An acidic patch beside exposed hydrophobic side chains poses a double problem: a binder must cover the greasy surface while compensating any charged groups it strips of water. Such a site lies on the (S)-ureidoglycine aminohydrolase cupin domain-containing protein of Psilocybe cubensis, the target of this 64-residue helical minibinder.

Target sequence: MPFHVAKEQYIQSPHEYLPKAFNHPTVEHHDPPKGKESYLLPAVLDVQNGAEMTATYPGPCIYYVTEGEIEYEDRKNPGNTTVLREGGILHVEEGSLIRWTCKSPNGVKGFAVAHVPVSITSVDDFVALEQ

Starting binder: MTKREKVEAFKAELRKQADYLSPEELIEMARDFLEENGIGENDSAFIAIGFLLYAVLLRKKRQQ

All structures and binding outcomes here are computational estimates, and none has been measured. Each mutant is made from, and compared with, the working design, meaning the best binder so far. Residues are the binder's unless marked as the target's.

Q: Ile27 rests against target His15, Tyr54 contacts target Pro14 and the Ile11 backbone, and Ala55 grazes target Glu28 and Ser122. What does Ile27Lys + Tyr54His + Ala55His do?

A: It is predicted to boost binding and becomes the working design. Lys27 forms a salt bridge with target Glu16 and joins Leu53 and Leu57 against target Tyr17, while His55 meets target Ser122. These gains probably outweigh the loss of Tyr54's hydrogen bond and packing.

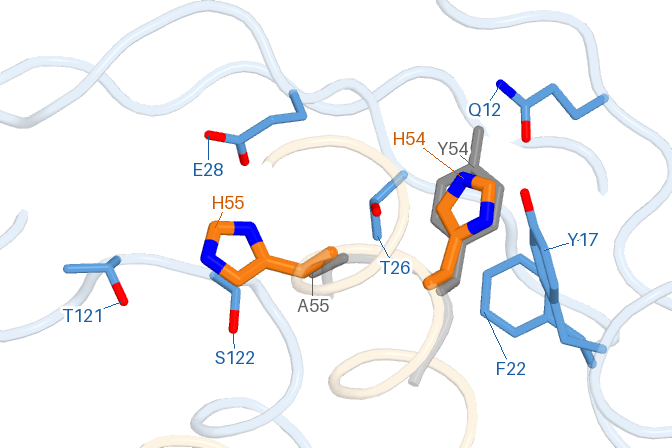
Tyr54His + Ala55His near target Gln12, Tyr17 and Ser122, with old side chains gray, new ones orange and target residues blue. Here and below, any dashes link polar atoms that lie close in one sampled model; some don't hold up in repeat predictions, and the text doesn't count them.

Q: Ala48 touches target Val127, Leu53 lies against target Tyr17, and Lys61 brushes target Gln12. How does Ala48Leu + Leu53Gln + Lys61Tyr fare?

A: The mutant is predicted to be strongly deleterious. Leu48 reaches target Asp124, Val127 and Leu129, while Lys11 loses its packing against that aspartate. Crowding may be responsible, as may putting polar Gln53 against target Tyr17.

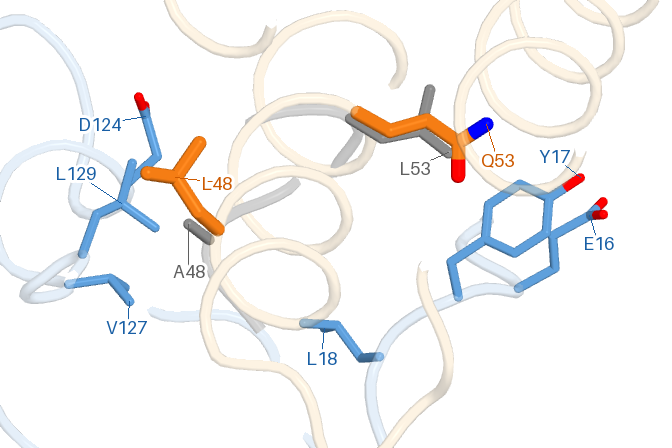
Ala48Leu + Leu53Gln with target Tyr17, Asp124, Val127 and Leu129.

Q: Lys11 pairs with target Asp124 and Asp125, Arg15 with target Asp124, and Arg59 with target Asp31; Leu34 has no regular partner. What follows from Lys11Leu + Arg15Ser + Leu34Phe + Arg59Val?

A: It is predicted to destabilize the complex severely. No reliable binding arrangement emerges, plausibly because the positive charges facing those aspartates are gone.

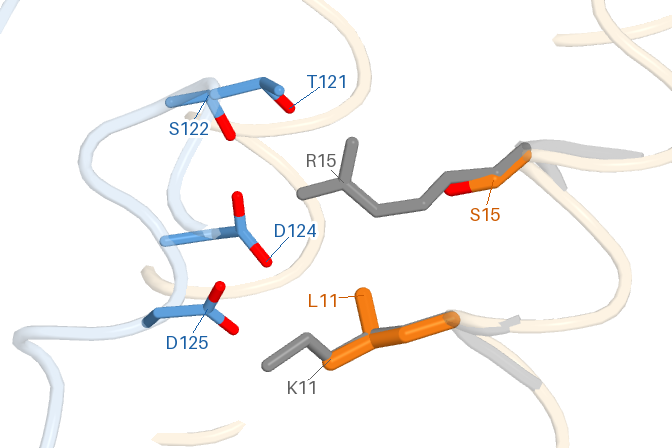
Arg15Ser + Lys11Leu overlaid on the working design's pose, beside target Ser122, Asp124 and Asp125.

Q: Arg4 leans on target Leu129, and Gly50 skims target Leu18. What about Arg4Lys + Gly50Met?

A: This pair is predicted to be beneficial and is carried forward. Lys4 contacts target Leu129 and Gln131, and Met50 settles against target Tyr17. Covering more of that ring may help, though neither mutation is tested alone.

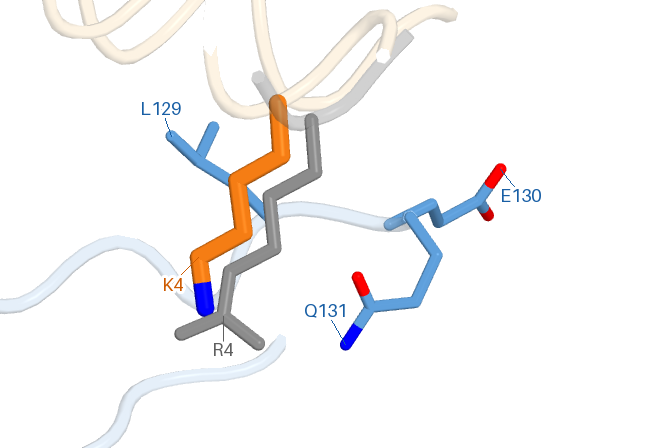
Arg4Lys beside target Leu129, Glu130 and Gln131.

Q: Lys3 grazes target Gln131, Ser44 hydrogen-bonds to the target's Ala128 backbone, Ala48 touches target Val127, and Leu58 meets target Tyr10. How does Lys3Leu + Ser44Asp + Ala48Asn + Leu58Val compare?

A: It is predicted to stabilize the complex and becomes the working design. Asp44 hydrogen-bonds to target Thr54 and pairs with target Arg99, while Asn48 hydrogen-bonds to the target backbone at Asp124 and Val127. Leu3 and Val58 make no lasting contact, so the new polar bonds are the likelier explanation.

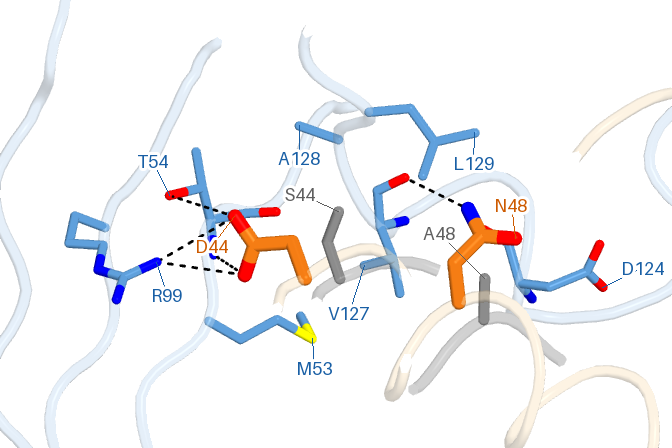
Ser44Asp + Ala48Asn among target Thr54, Arg99, Asp124 and Val127.

Q: Neither Pro23 in helix 2 nor Asp43 in a loop consistently touches the target. What does Pro23Asp + Asp43Ser do?

A: It is predicted to be neutral and is not kept. The replacements also stay off the target, which probably explains why.

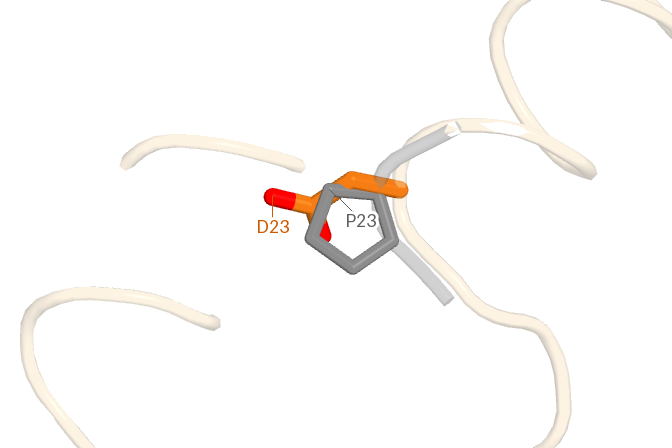
Pro23Asp, with no target residue near enough to draw.

Q: Leu14 in helix 1 and Gln63 in helix 3 also lie outside the interface. What happens with Leu14Met + Gln63Ala?

A: The change is predicted to be harmless but brings no gain, so the working design stands. Neither new side chain engages the target.

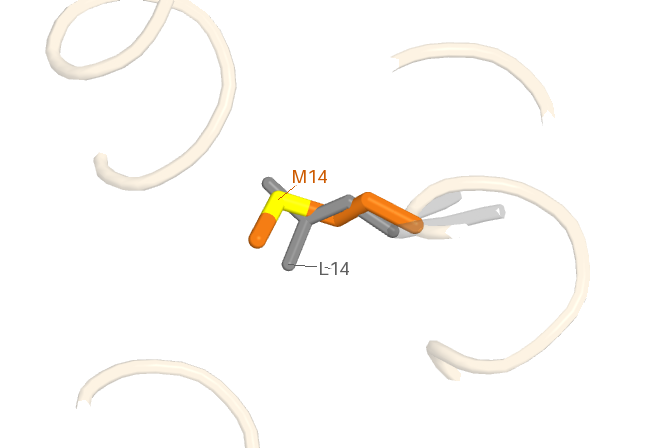
Leu14Met, with no target residue within drawing range.

Q: Glu8 contacts target Leu129, Lys11 and Leu52 meet target Asp124, and Arg62 holds target His29 and the Glu28 backbone. What is the effect of Glu8Lys + Lys11Arg + Leu52Val + Arg62Phe?

A: It is predicted to diminish binding sharply, and the binder cannot be placed with confidence. Phenylalanine cannot supply Arg62's side-chain hydrogen bond, and arginine may fit position 11 poorly despite keeping the charge.

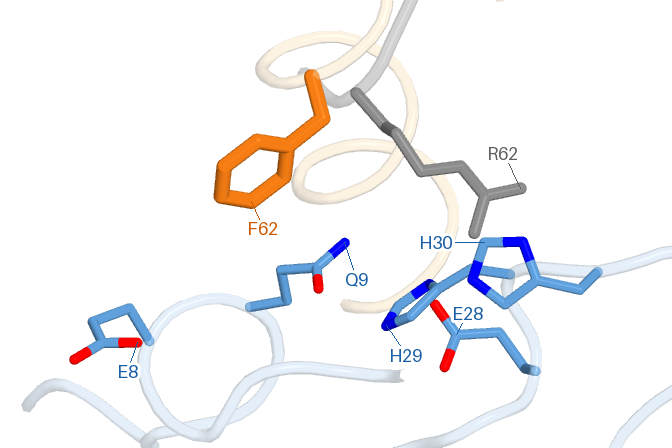
Arg62Phe near target Glu28, His29 and His30.

Q: Ala45 just reaches target Leu129, and Arg62 sits against target Glu28 and His29. How does Ala45Leu + Arg62Asn turn out?

A: It is predicted to be harmful. Asn62 hydrogen-bonds to both of Arg62's partners, and Leu45 gains contact with target Leu129 as Val7 loses it. Leu45 may displace helix 1, but the contacts give no clear cause.

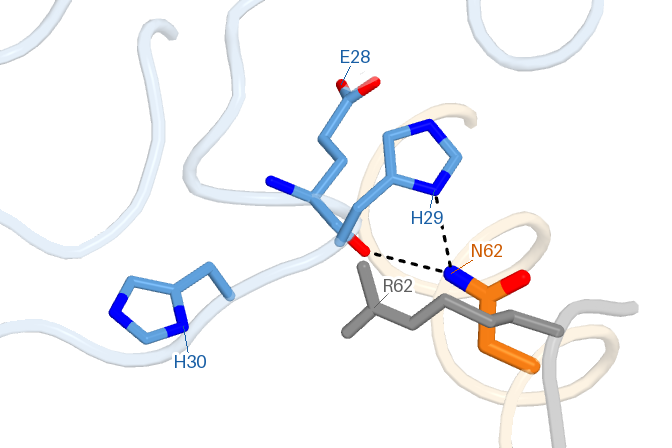
Arg62Asn beside target Glu28, His29 and His30.

Q: Val58 has no regular partner, while Arg59 forms a salt bridge with target Asp31. What comes of Val58Leu + Arg59Phe?

A: The pair is predicted to diminish binding. Leu58 only skims target Gln12 and Thr26, and Phe59 finds no partner, which points to the lost salt bridge.

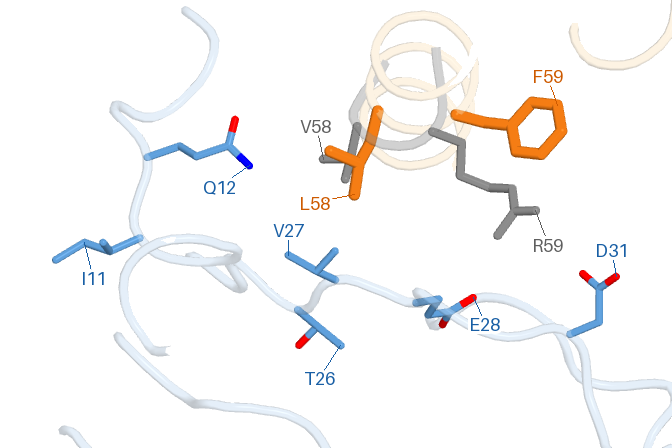
Val58Leu + Arg59Phe with target Gln12, Thr26 and Asp31.

Q: Glu8 touches target Leu129, Glu41 lies off the interface, and Phe51 nestles among target Leu18, Phe22, Met53, Val123, Asp124 and Val127. What does Glu8Asn + Glu41Asp + Phe51His do?

A: It is predicted to be deleterious. Asn8 and Asp41 make only glancing contacts, and His51 meets target His24, Val123 and Asp124 but loses the other partners. A smaller, more polar ring probably fills this hydrophobic pocket less well.

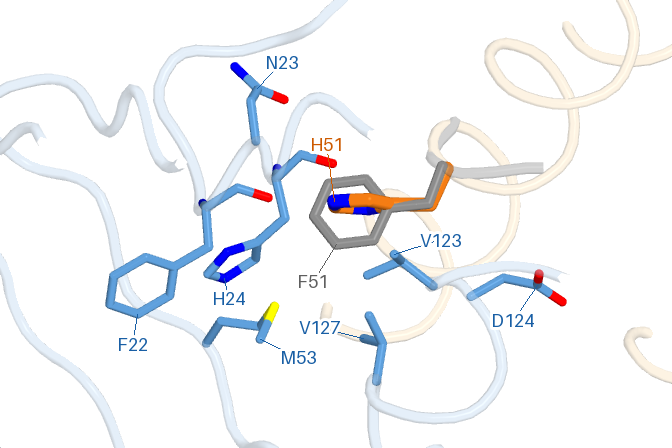
Phe51His among target Phe22, His24, Met53, Val123 and Val127.

Q: Met50 covers target Tyr17, Phe51 fills the pocket, Leu52 touches target Asp124, and Lys61 is unengaged. How does Met50Val + Phe51Val + Leu52Thr + Lys61Trp fare?

A: This mutant is predicted to be very harmful, and its placement is uncertain. Short, beta-branched residues probably leave gaps at the interface and may also weaken helix 3.

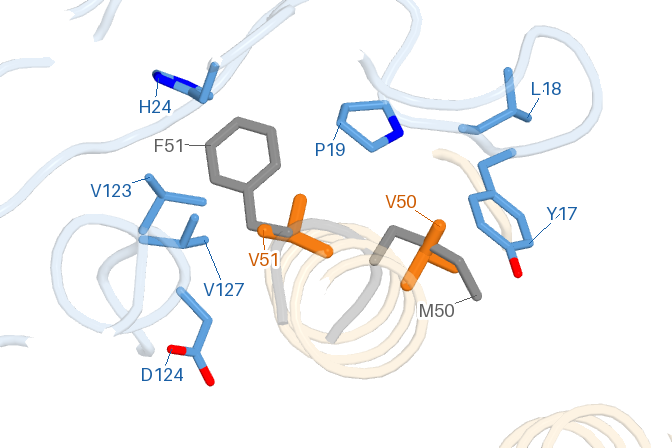
Phe51Val + Met50Val near target Tyr17, Leu18, Val123 and Val127.

Q: Lys11 and Arg59 pair with target aspartates, while Asn48 and Arg62 hydrogen-bond to the target backbone. What about Lys11Met + Asn48Ala + Arg59Ile + Arg62Lys?

A: Together they are predicted to destabilize the complex greatly. All the replacements touch the target, and Lys62 keeps the bond to target Glu28. The salt bridges at 11 and 59 and the hydrogen bonds at 48 vanish, however, suggesting that packing cannot replace them.

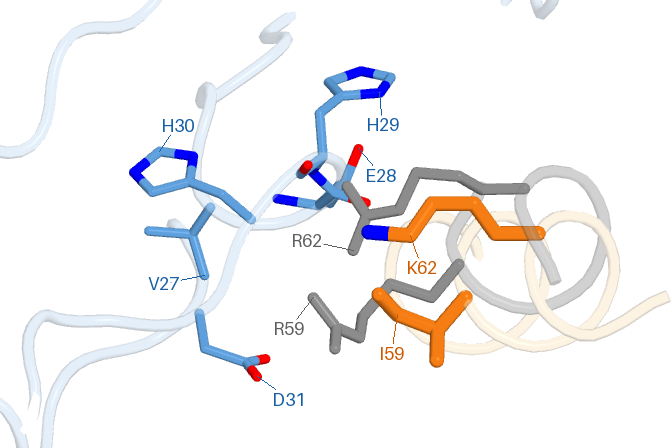
Arg62Lys + Arg59Ile beside target Glu28, His29 and Asp31.

Q: Asp44 engages target Thr54 and Arg99, Met50 lies on target Tyr17, and Phe51 occupies the pocket. What results from Asp44Asn + Met50Gln + Phe51Glu?

A: It is predicted to be highly deleterious, with no dependable model of the complex. Burying a carboxylate near target Asp124 is probably costly, and Asn44 lacks the charge to pair with target Arg99.

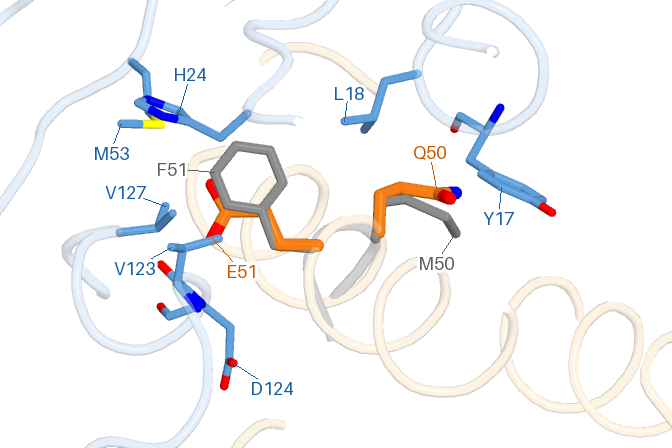
Phe51Glu + Met50Gln overlaid on the working design's pose, near target Tyr17, Met53 and Asp124.

Q: Phe46 brushes target Tyr17, Phe51 sits in the pocket, and Arg59 and Arg62 reach target Asp31, Glu28 and His29. How does Phe46Tyr + Phe51Arg + Arg59His + Arg62Glu compare?

A: It is predicted to diminish binding greatly, leaving the geometry unresolved. Likely causes include a charge in the hydrophobic pocket and repulsion between Glu62 and the target's acidic residues.

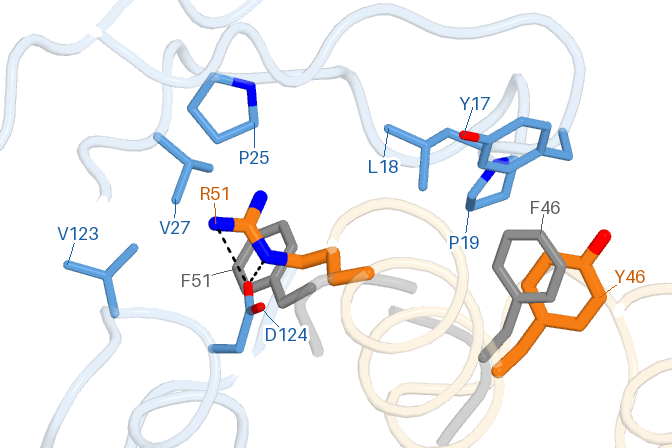
Phe51Arg + Phe46Tyr with target Tyr17, Leu18, Val123 and Asp124.

Q: Val7 rests on target Leu129, and Leu53 on target Tyr17. What does Val7Glu + Leu53Gln do?

A: The pair is predicted to be severely harmful, and no trustworthy pose results. Both mutations make a hydrophobic contact polar. Leu53Gln also appears in an earlier unfavorable mutant, making it a suspect, though it is never isolated.

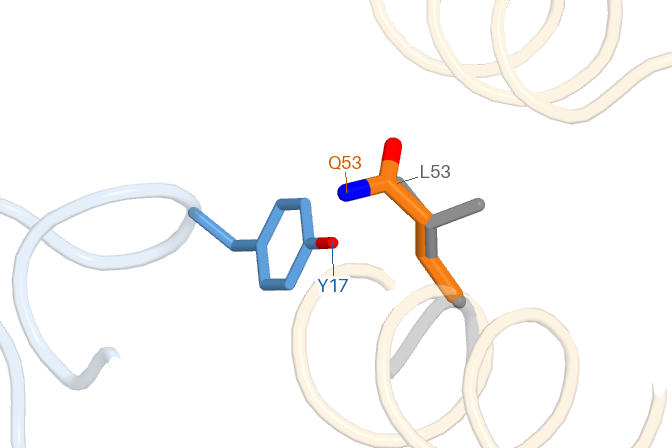
Leu53Gln overlaid on the working design's pose, beside target Tyr17.

The best design overall carries Lys3Leu + Arg4Lys + Ile27Lys + Ser44Asp + Ala48Asn + Gly50Met + Tyr54His + Ala55His + Leu58Val. This set is predicted to boost binding greatly over the start, with a confidently modelled interface.

Final binder: MTLKEKVEAFKAELRKQADYLSPEELKEMARDFLEENGIGENDDAFINIMFLLHHVLVRKKRQQ

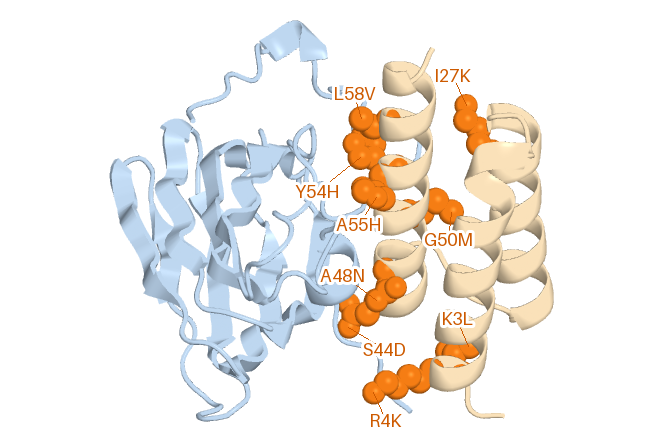
The final complex, with the target pale blue, the binder pale orange and side chains that differ from the start as orange spheres.

Because the mutations come in groups, preferences at single positions are inferences. The predictions favor a hydrophobic center on helix 3, with Phe51 in the pocket and Met50, Leu53 and Leu57 against target Tyr17. Lys27 also leans on that tyrosine, while nonpolar Val7 covers target Leu129.

Around this center they favor matched polar groups: Lys11 and Arg15 at the target's Asp124 and Asp125 patch, Arg59 at target Asp31, Asp44 at target Thr54 and Arg99, and Asn48 and Arg62 bonding to the target backbone. They disfavor small, polar or charged residues at 51, polar replacements at 7 and 53, a bulky hydrophobic residue at 48, and removal of the positive charges that face the target's aspartates.